# A nanobody against a Crp/Fnr-family regulator

The target is a Crp/Fnr-family transcriptional regulator from Sediminispirochaeta, possibly a single domain of the full protein. The site spans several strands and their connecting loops, where hydrophobic side chains lie among charged ones.

Target sequence: MNELDRLKQIALFSEFADKPERIQKILAVAERVQVRAGEVIIKEGDVGDTLFIILEGSVRIIKKTLQNEPYTVVILKENENVYFGELALVDSDRRSATVIAESDCSLISLARNSFLTLCREDYELGFRVVLQIAKKLSSSLRKMNQDVITLFEALVSEVDGEDLS

Starting nanobody (VHH): QVQLQESGGGLVQPGGSLRLSCSASGSISSIDYAGWYRQALGKQRELVANILDDGMIIYIDSVKGRFTISRDNAKNMVYLQMNSLKPEDTAVYFCNAGNAYSGGSKYADSYWGQGTQVTVSS

Predicted structure:
């Protein structure tokens, strides 16, 4: 699958599927990166500035638990939701997870400064991309809030059980 | 530059144990991660275990509880203790070390050993 067709398919750029001129602007400022299986692409805690789009291969997203144990969050494959690291486009905070190549990968990388420069040249492009990031963040926040409630209820149940034993 | 050399492979019966060693020339402590990968005949290379410079250790599910990765920065060594070996663990095992990608078009350097054969057969 060529790069233009790949970018049309990901949710981040889906509003430009019928506007190839804007997708070409993104490709013009992006870099190409090759990664071997097992190599670390993003390390949790690093300051990052780059979003990655998977052209070929798969990656594994891992977080460290409070007990310092690794937990696989998800494996992203080229035929699925094929980007990661997108928060680096909107802030300069530390990476929230470690990303490791699960297989040999071909990636497109988009640096924050390159993206921001492009947005200054085309505000509609910038607005639509940032809106998609905001939508994804909103969905994730709702999921997290529900998960927190579930964990809180489990914790309360454990404390009450101890009191009744 | 980091140069890696594996040792400790061999033939072992199911249920047996092997300890793989990886010696490094150069400063392994300046590397973001080190680990072990394996490639069975006709298969793609897969991660077995990584150890990151902050101490985080990652294992694939099929080896958890049986394999233990460790490193000794004073000796520039990375180890993989393999217990309760199964026929499906048969592969060439590679030592790997490298740095996380730091941006730009150039990928961070990654170093690989030549590999050591592990064969689990009755």
């Amino acid at each position: 699958m060529n790069e233009l067709d790949r970018l049309k398919q990901i949710a981040l750029f889906s509003e430009f599927a019928d506007k190839p001129e804007r997708i070409q602007k993104i490709l013009a400022v992006a870099e190409r990166v090759q990664v071997r299986a097992g190599e670390v692409i993003i390390k949790e805690g690093d300051v990052g500035d780059t979003l990655f789009i998977i052209l070929e291969g798969s990656v594994r997203i891992i977080k460290k638990t409070l007990q310092n144990e690794p937990y696989t969050v998800v494996i992203l494959k080229e035929n699925e939701n094929v980007y990661f690291g997108e928060l680096a486009l909107v802030d300069s905070d530390r990476r929230s997870a470690t990303v490791i190549a699960e297989s040999d990968c071909s990636l497109i990388s988009l640096a924050r400064n390159s993206f921001l420069t492009l947005c200054r040249e085309d505000y509609e492009l910038g607005f639509r991309v940032v809106l998609q990031i905001a939508k994804k963040l909103s969905s994730s926040l709702r999921k997290m809030n529900q998960d927190v409630i579930t964990l809180f209820e489990a914790l309360v149940s454990e404390v009450d059980g101890e009191d009744l034993s | 530059q980091v140069q890696l050399q594996e040792s400790g492979g061999g033939l072992v019966q199911p249920g047996g144990s092997l300890r793989l060693s990886c010696s490094a020339s150069g400063s392994i402590s300046s590397i973001d991660y080190a680990g072990w990968y394996r490639q069975a005949l006709g298969k793609q290379r897969e991660l077995v275990a990584n150890i990151l410079d902050d101490g985080m250790i990652i294992y694939i599910d099929s080896v958890k509880g049986r394999f233990t990765i460790s490193r000794d920065n004073a000796k520039n060594m990375v180890y993989l203790q393999m217990n309760s070996l199964k026929p499906e663990d048969t592969a060439v095992y590679f030592c790997n070390a490298g740095n996380a990608y730091s941006g730009g078009s150039k990928y961070a350097d990654s170093y690989w050993g030549q590999g050591t054969q592990v064969t689990v057969s009755s």

Every structure and every verdict on binding here comes from computation, not from experiment. Numbering runs sequentially along each chain rather than by an antibody scheme. Target residues are always labelled as such, and all others belong to the binder. Each round mutates the parent, meaning the best design so far.

## CDR1 and the flanking loops

Round 1 makes Tyr33Asp in CDR1, a predicted loss, and the parent stays. Tyr33 rests against target Glu39 and Val40, whereas the variant cannot be placed reliably on the target. Aspartate removes a broad aromatic surface and would bring a negative charge near a glutamate, and either effect could be responsible.

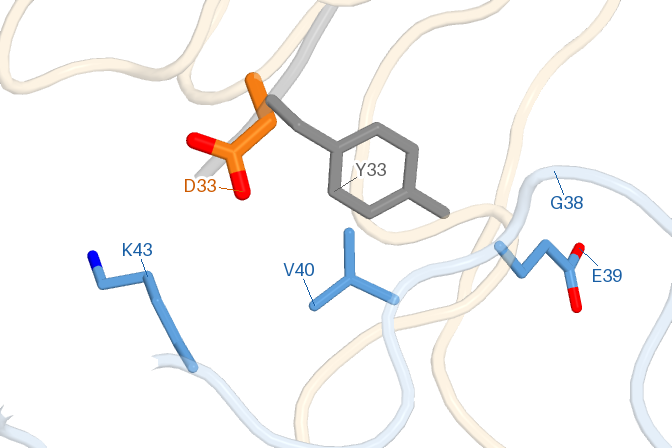
Tyr33Asp overlaid on the parent's pose near target Gly38, Glu39, Val40 and Lys43, with the old side chain gray, the new one orange and target residues blue. Here and below, any dashes link polar atoms that lie close in one sampled model; a bond that most other predictions lack is treated as absent in the text.

Round 2 tries Leu52Trp/Tyr107Met, which is probably inferior by the score and is not kept. In the parent, Leu52 of CDR2 grazes target Thr98, and Tyr107 of CDR3 lies against target Val33. The variant has no dependable pose. A bulky tryptophan may crowd the interface, but the two mutations cannot be judged separately.

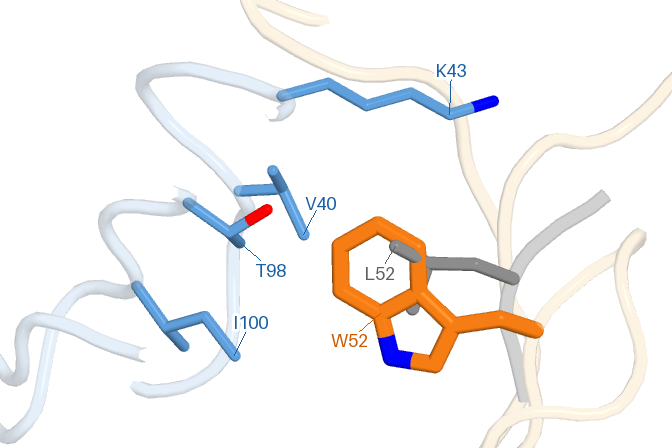
Leu52Trp with target Val40, Lys43, Thr98 and Ile100.

## Along CDR3

Round 3 introduces Ser102Asp/Tyr107Arg, giving a better predicted binder that becomes the parent. Ser102 has no stable partner, while Asp102 meets target Ile42 and forms a salt bridge with target Arg95. Arg107 gives up the tyrosine's contact with target Val33.

The pose also shifts: framework Tyr37 gains hydrogen bonds to the backbone of target Ala37 and Glu39, and Asp32 approaches the like charge of target Asp46. The new salt bridge is a plausible source of the gain, although this round does not isolate it.

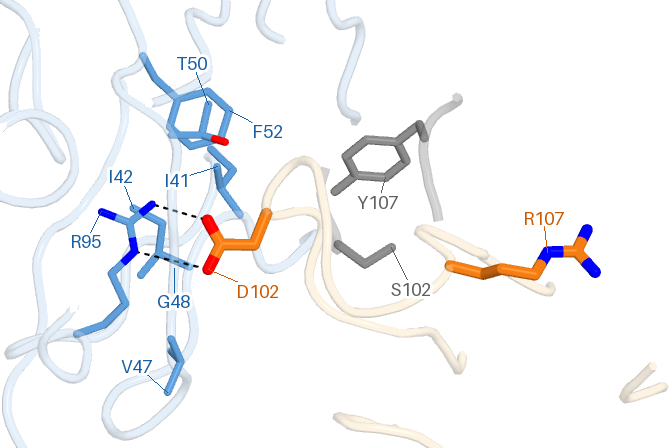
Ser102Asp/Tyr107Arg with target residues including Ile41, Ile42 and Arg95.

In round 4, Lys106Ser is predicted to be neutral, so the parent is retained. This CDR3 lysine only brushes target Asp46, and serine makes no lasting contact. Opposite charges that meet so marginally seem to contribute little.

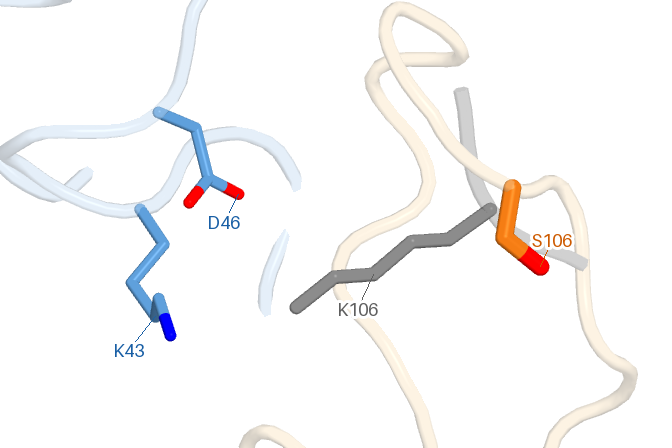
Lys106Ser with target Lys43 and Asp46.

## Packing in and around the three loops

Round 5 brings Met56Leu/Ala100Thr, a predicted gain, and both mutations are carried forward. In CDR2, leucine lies against target Lys64 and Pro70 just as methionine does. In CDR3, Ala100 reaches only target Val40, while the larger, branched threonine also reaches target Ile41 and Ile42.

Elsewhere, Leu52 and Asp53 settle against target Lys43, and Tyr101 trades a backbone hydrogen bond with target Val40 for a hydrogen bond to target Glu39. Asp32 loses its packing against target Lys43, as does Tyr37 against target Ala37. Fuller coverage of the hydrophobic stretch may help, but neither mutation can claim the gain alone.

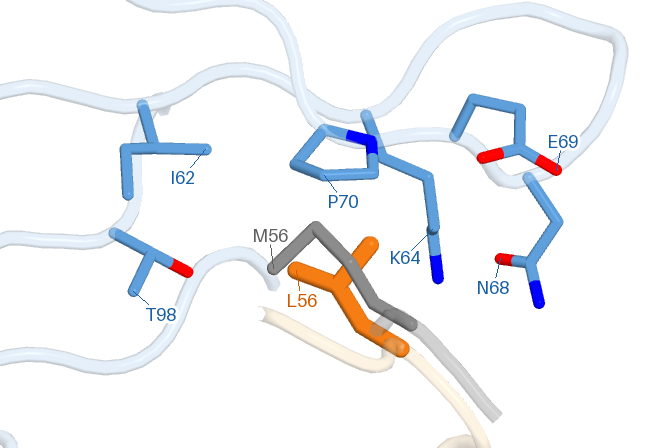
Met56Leu with target residues including Ile62, Lys64, Glu69 and Pro70.

Round 6 makes Ala34Val, which is superior by the score and joins the parent. Neither side chain at this CDR1 position keeps contact with the target, so the contacts do not explain the result. Valine might support the loop from within the nanobody.

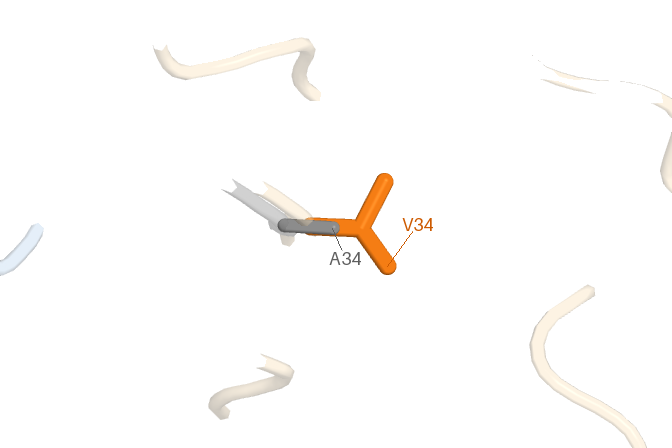
Ala34Val, with no target residue near enough to draw.

Round 7 tests Leu52Asp, a large predicted loss, and leucine stays. Leu52 now sits against target Val40 and Lys43, and the aspartate variant yields no trustworthy pose. A nearby lysine does not guarantee that an acid will fit. Much of the lysine side chain is hydrocarbon, and together with valine it probably makes a poor setting for a carboxylate stripped of water.

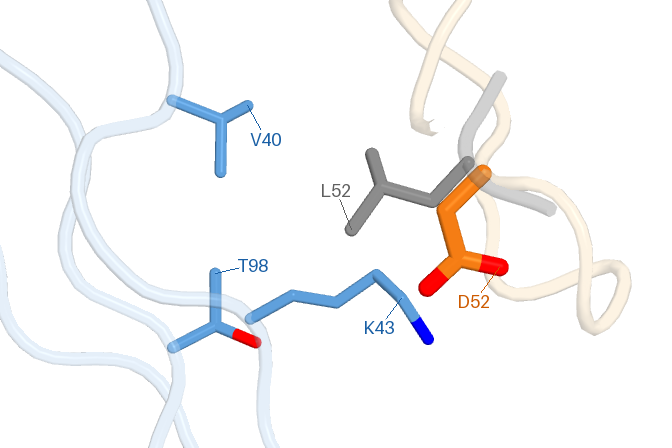
Leu52Asp with target Val40, Lys43 and Thr98.

In round 8, Ile57Lys/Gly98Ala is predicted to be beneficial, and the pair is adopted. Position 57 in CDR2 only skims target Pro70 with either residue, and position 98 in CDR3 has no regular partner before or after. Tyr33 gains a hydrogen bond to the backbone of target Val40, while Tyr37 loses its bond to target Ala37 and Leu52 leaves target Val40. The benefit looks indirect, perhaps because alanine stiffens the base of CDR3, but each mutation's share is unknown.

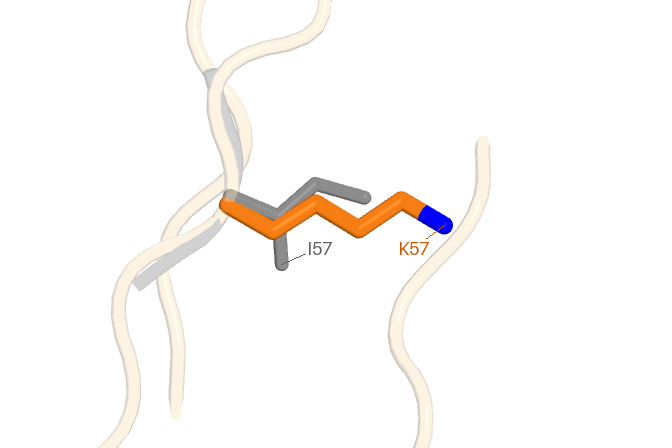
Ile57Lys, with no target residue within drawing range.

## Around target Lys43 and Arg95

Round 9 combines Tyr33Arg/Asp53Tyr, giving a far poorer predicted binder that is set aside. Arg33 lies along target Gly38, Glu39 and Val40, and bonds to the backbone of target Gly38 instead of target Val40. Tyr53 still touches target Lys43 but cannot replace the aspartate's salt bridge.

CDR3 changes too. Thr100 and Tyr101 lose their hold on target Ile41, and Asp102 takes over the backbone hydrogen bond there. The new contacts apparently fail to repay the lost charge pair and hydrophobic packing.

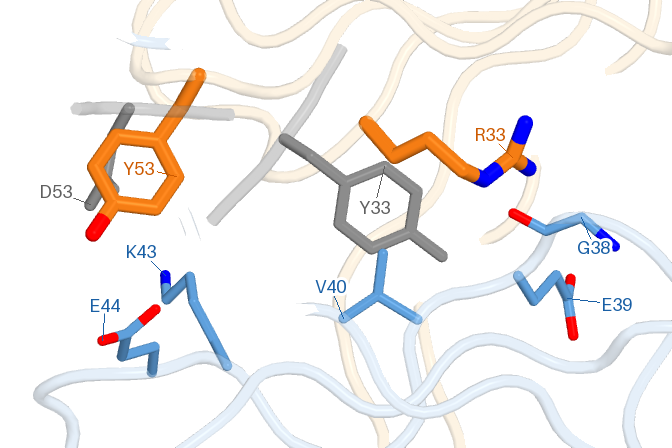
Tyr33Arg/Asp53Tyr with target Gly38, Glu39, Val40, Lys43 and Glu44.

Round 10, Lys57Val/Asp102Val, is inferior by the score and leaves the parent in place. Position 57 remains at the fringe of target Pro70. In the parent, Asp102 pairs with target Arg95 and hydrogen-bonds to the backbone of target Asp49, despite that residue's like charge. A valine side chain can do neither, which is the likelier cause of the loss, though position 57 may contribute.

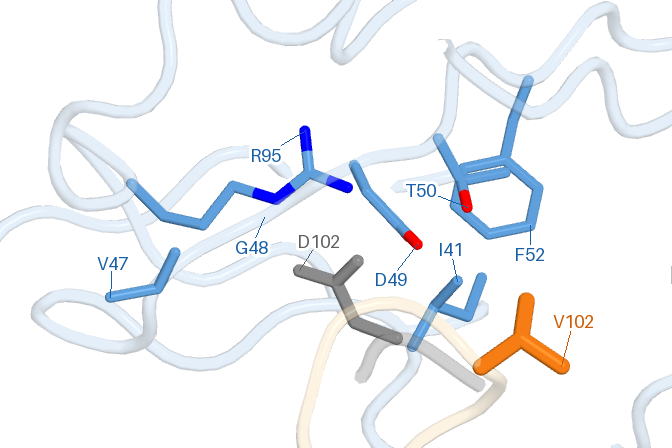
Asp102Val with target residues including Ile41, Asp49 and Arg95.

In round 11, Thr100Phe/Asp102Leu is predicted to be strongly deleterious and is discarded. Phe100 keeps target Val40 but contacts target Lys43 in place of target Ile41, and Leu102 forfeits the aspartate's polar contacts. Target Lys43 also loses its salt bridge with Asp32 and its packing with Asp53. The ring may disturb this charge cluster, compounding the loss at target Arg95.

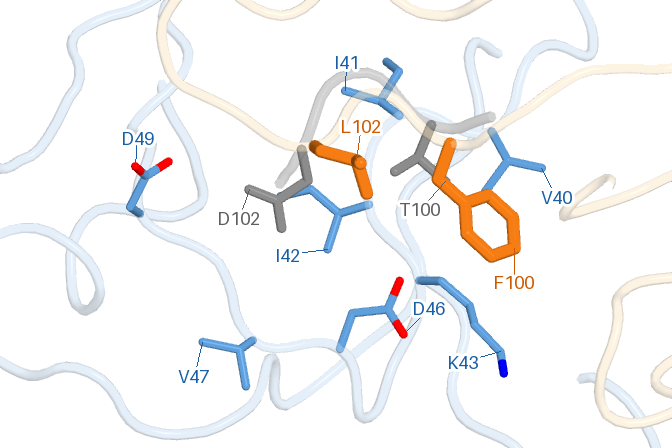
Thr100Phe/Asp102Leu with target residues including Val40, Ile41, Lys43 and Asp49.

## CDR3 on either side of Asp102

Round 12 makes Gly104Lys, which is level by the score and is not taken up. Glycine lies just within reach of target Asp49, and lysine finds no steady partner. Placing a flexible positive side chain near an acid does not ensure a salt bridge.

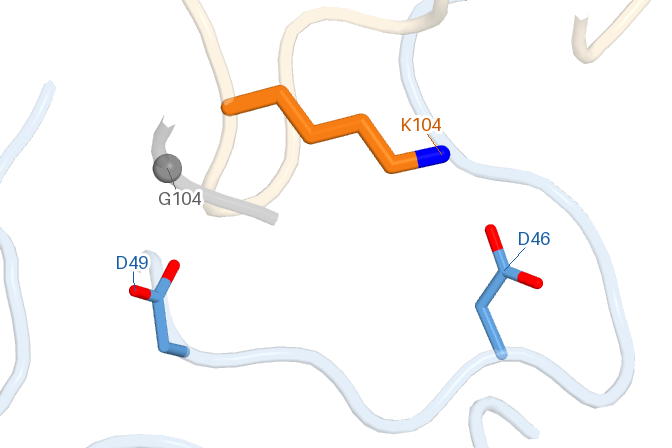
Gly104Lys with target Asp46 and Asp49.

Round 13 tries Asn99Thr/Arg107Pro, with essentially no predicted change, and the parent stands. Position 99 grazes target Val40 either way, and proline drops the arginine's faint contact with target Glu31. Asp32 gains packing against target Lys43 and Tyr37 bonds to the backbone of target Ala37, without evident net benefit.

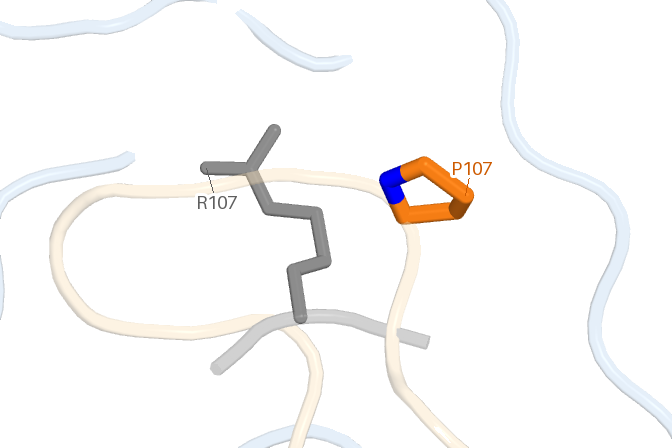
Arg107Pro, with the parent overlaid on the new pose and no target residue close enough to draw.

## CDR2 and the neighbouring CDR3

Round 14 introduces Asn50Val/Leu52Asp, which is far inferior by the score and is dropped. Asn50 hydrogen-bonds to the backbone of target Gly38, whereas valine offers only glancing contacts with target Gly38, Val40 and Ile100. Asp52 stays against target Lys43, which gains a salt bridge with Asp54 but loses the one with Asp32. Leu52Asp alone is a large predicted loss in round 7, so it may suffice here, and the value of the Asn50 bond remains uncertain.

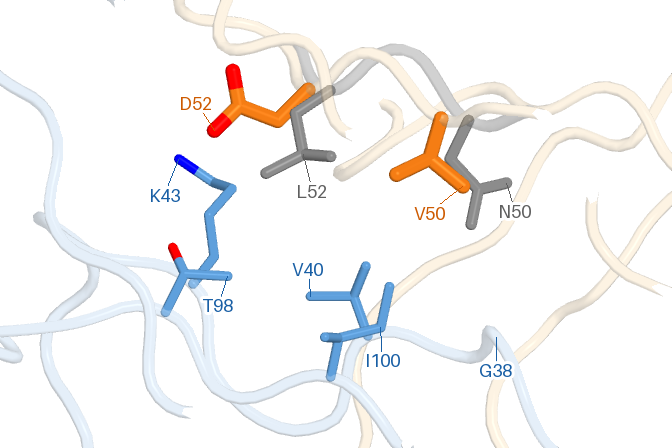
Asn50Val/Leu52Asp with target Gly38, Val40, Lys43, Thr98 and Ile100.

In round 15, Leu52Pro/Asp53Pro gives a much poorer predicted binder, and the parent is kept. Both original residues press against target Lys43, with Asp53 adding a salt bridge, but the variant cannot be positioned with confidence. Consecutive prolines remove that charge and restrict the backbone, probably distorting CDR2.

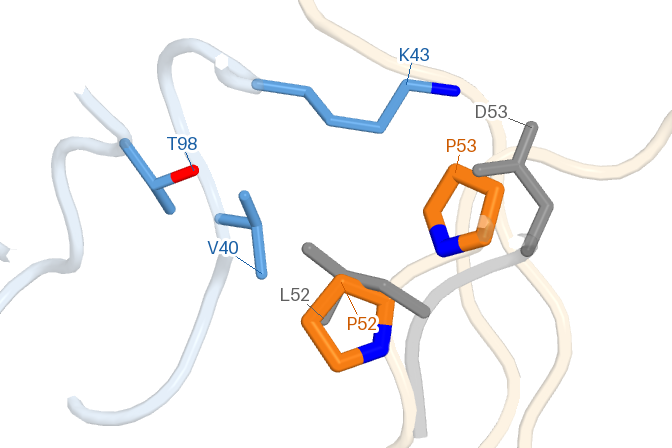
Leu52Pro/Asp53Pro overlaid on the parent's pose, with target Val40, Lys43 and Thr98.

Round 16 applies Lys106Ser to the current parent, is predicted to be neutral, and is not adopted. Neither residue engages the target steadily, which agrees with round 4.

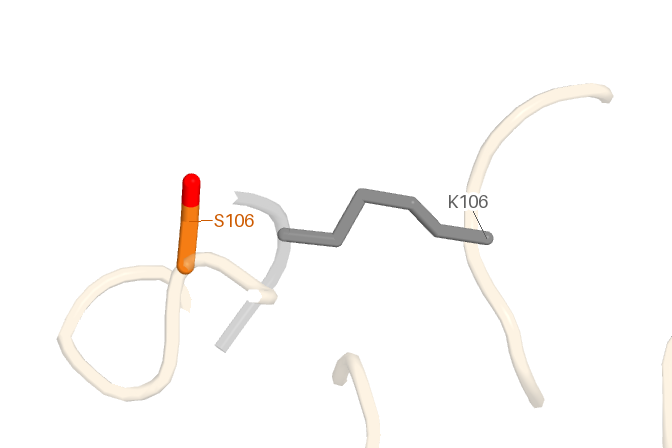
Lys106Ser, with no target residue close enough to show.

## What the target asks of a binder

The best design is the parent established in round 8. It carries Ala34Val/Met56Leu/Ile57Lys/Gly98Ala/Ala100Thr/Ser102Asp/Tyr107Arg and is a far better predicted binder than the start, with a confidently modelled interface.

Final sequence: QVQLQESGGGLVQPGGSLRLSCSASGSISSIDYVGWYRQALGKQRELVANILDDGLKIYIDSVKGRFTISRDNAKNMVYLQMNSLKPEDTAVYFCNAANTYDGGSKRADSYWGQGTQVTVSS

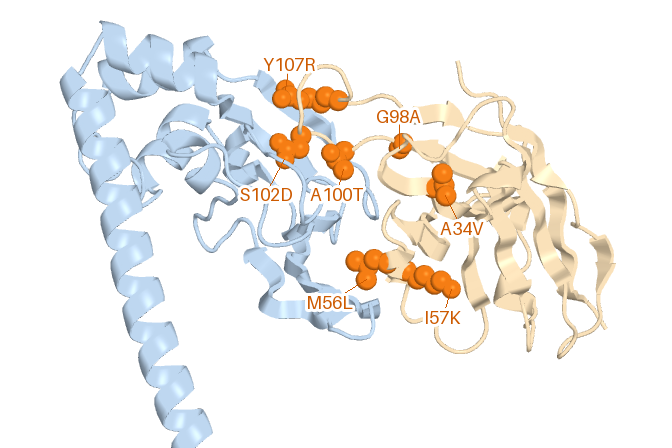
The final complex, with the target pale blue, the binder pale orange and side chains that differ from the start as orange spheres.

The predictions favor covering target Val40 and Ile41 with aromatic and compact side chains: Tyr33, Thr100 and Tyr101. Both tyrosines also bond to the target backbone, and Tyr101, which no round mutates, extends to target Val33, Val35 and Phe52. Leu47 and Asn50 meet target Gly38, while aliphatic Leu56 and Ile58 cover target Pro70 and Ile100, respectively. Valine is preferred to alanine at position 34, despite making no steady contact.

Around this core, the favored design sets acids against the target's basic residues: Asp32 and Asp53 at target Lys43, Asp54 at target Lys64, and Asp102 at target Arg95. Position 52 does best with hydrophobic leucine among the residues tried.

The predictions argue most directly against aspartate at positions 33 and 52. Paired mutations also caution against prolines at 52 and 53, arginine at 33 with tyrosine at 53, a bulky ring at 100, and hydrophobic replacements for Asp102. Positions 99, 104, 106 and 107 appear more tolerant and carry little of the modelled interface.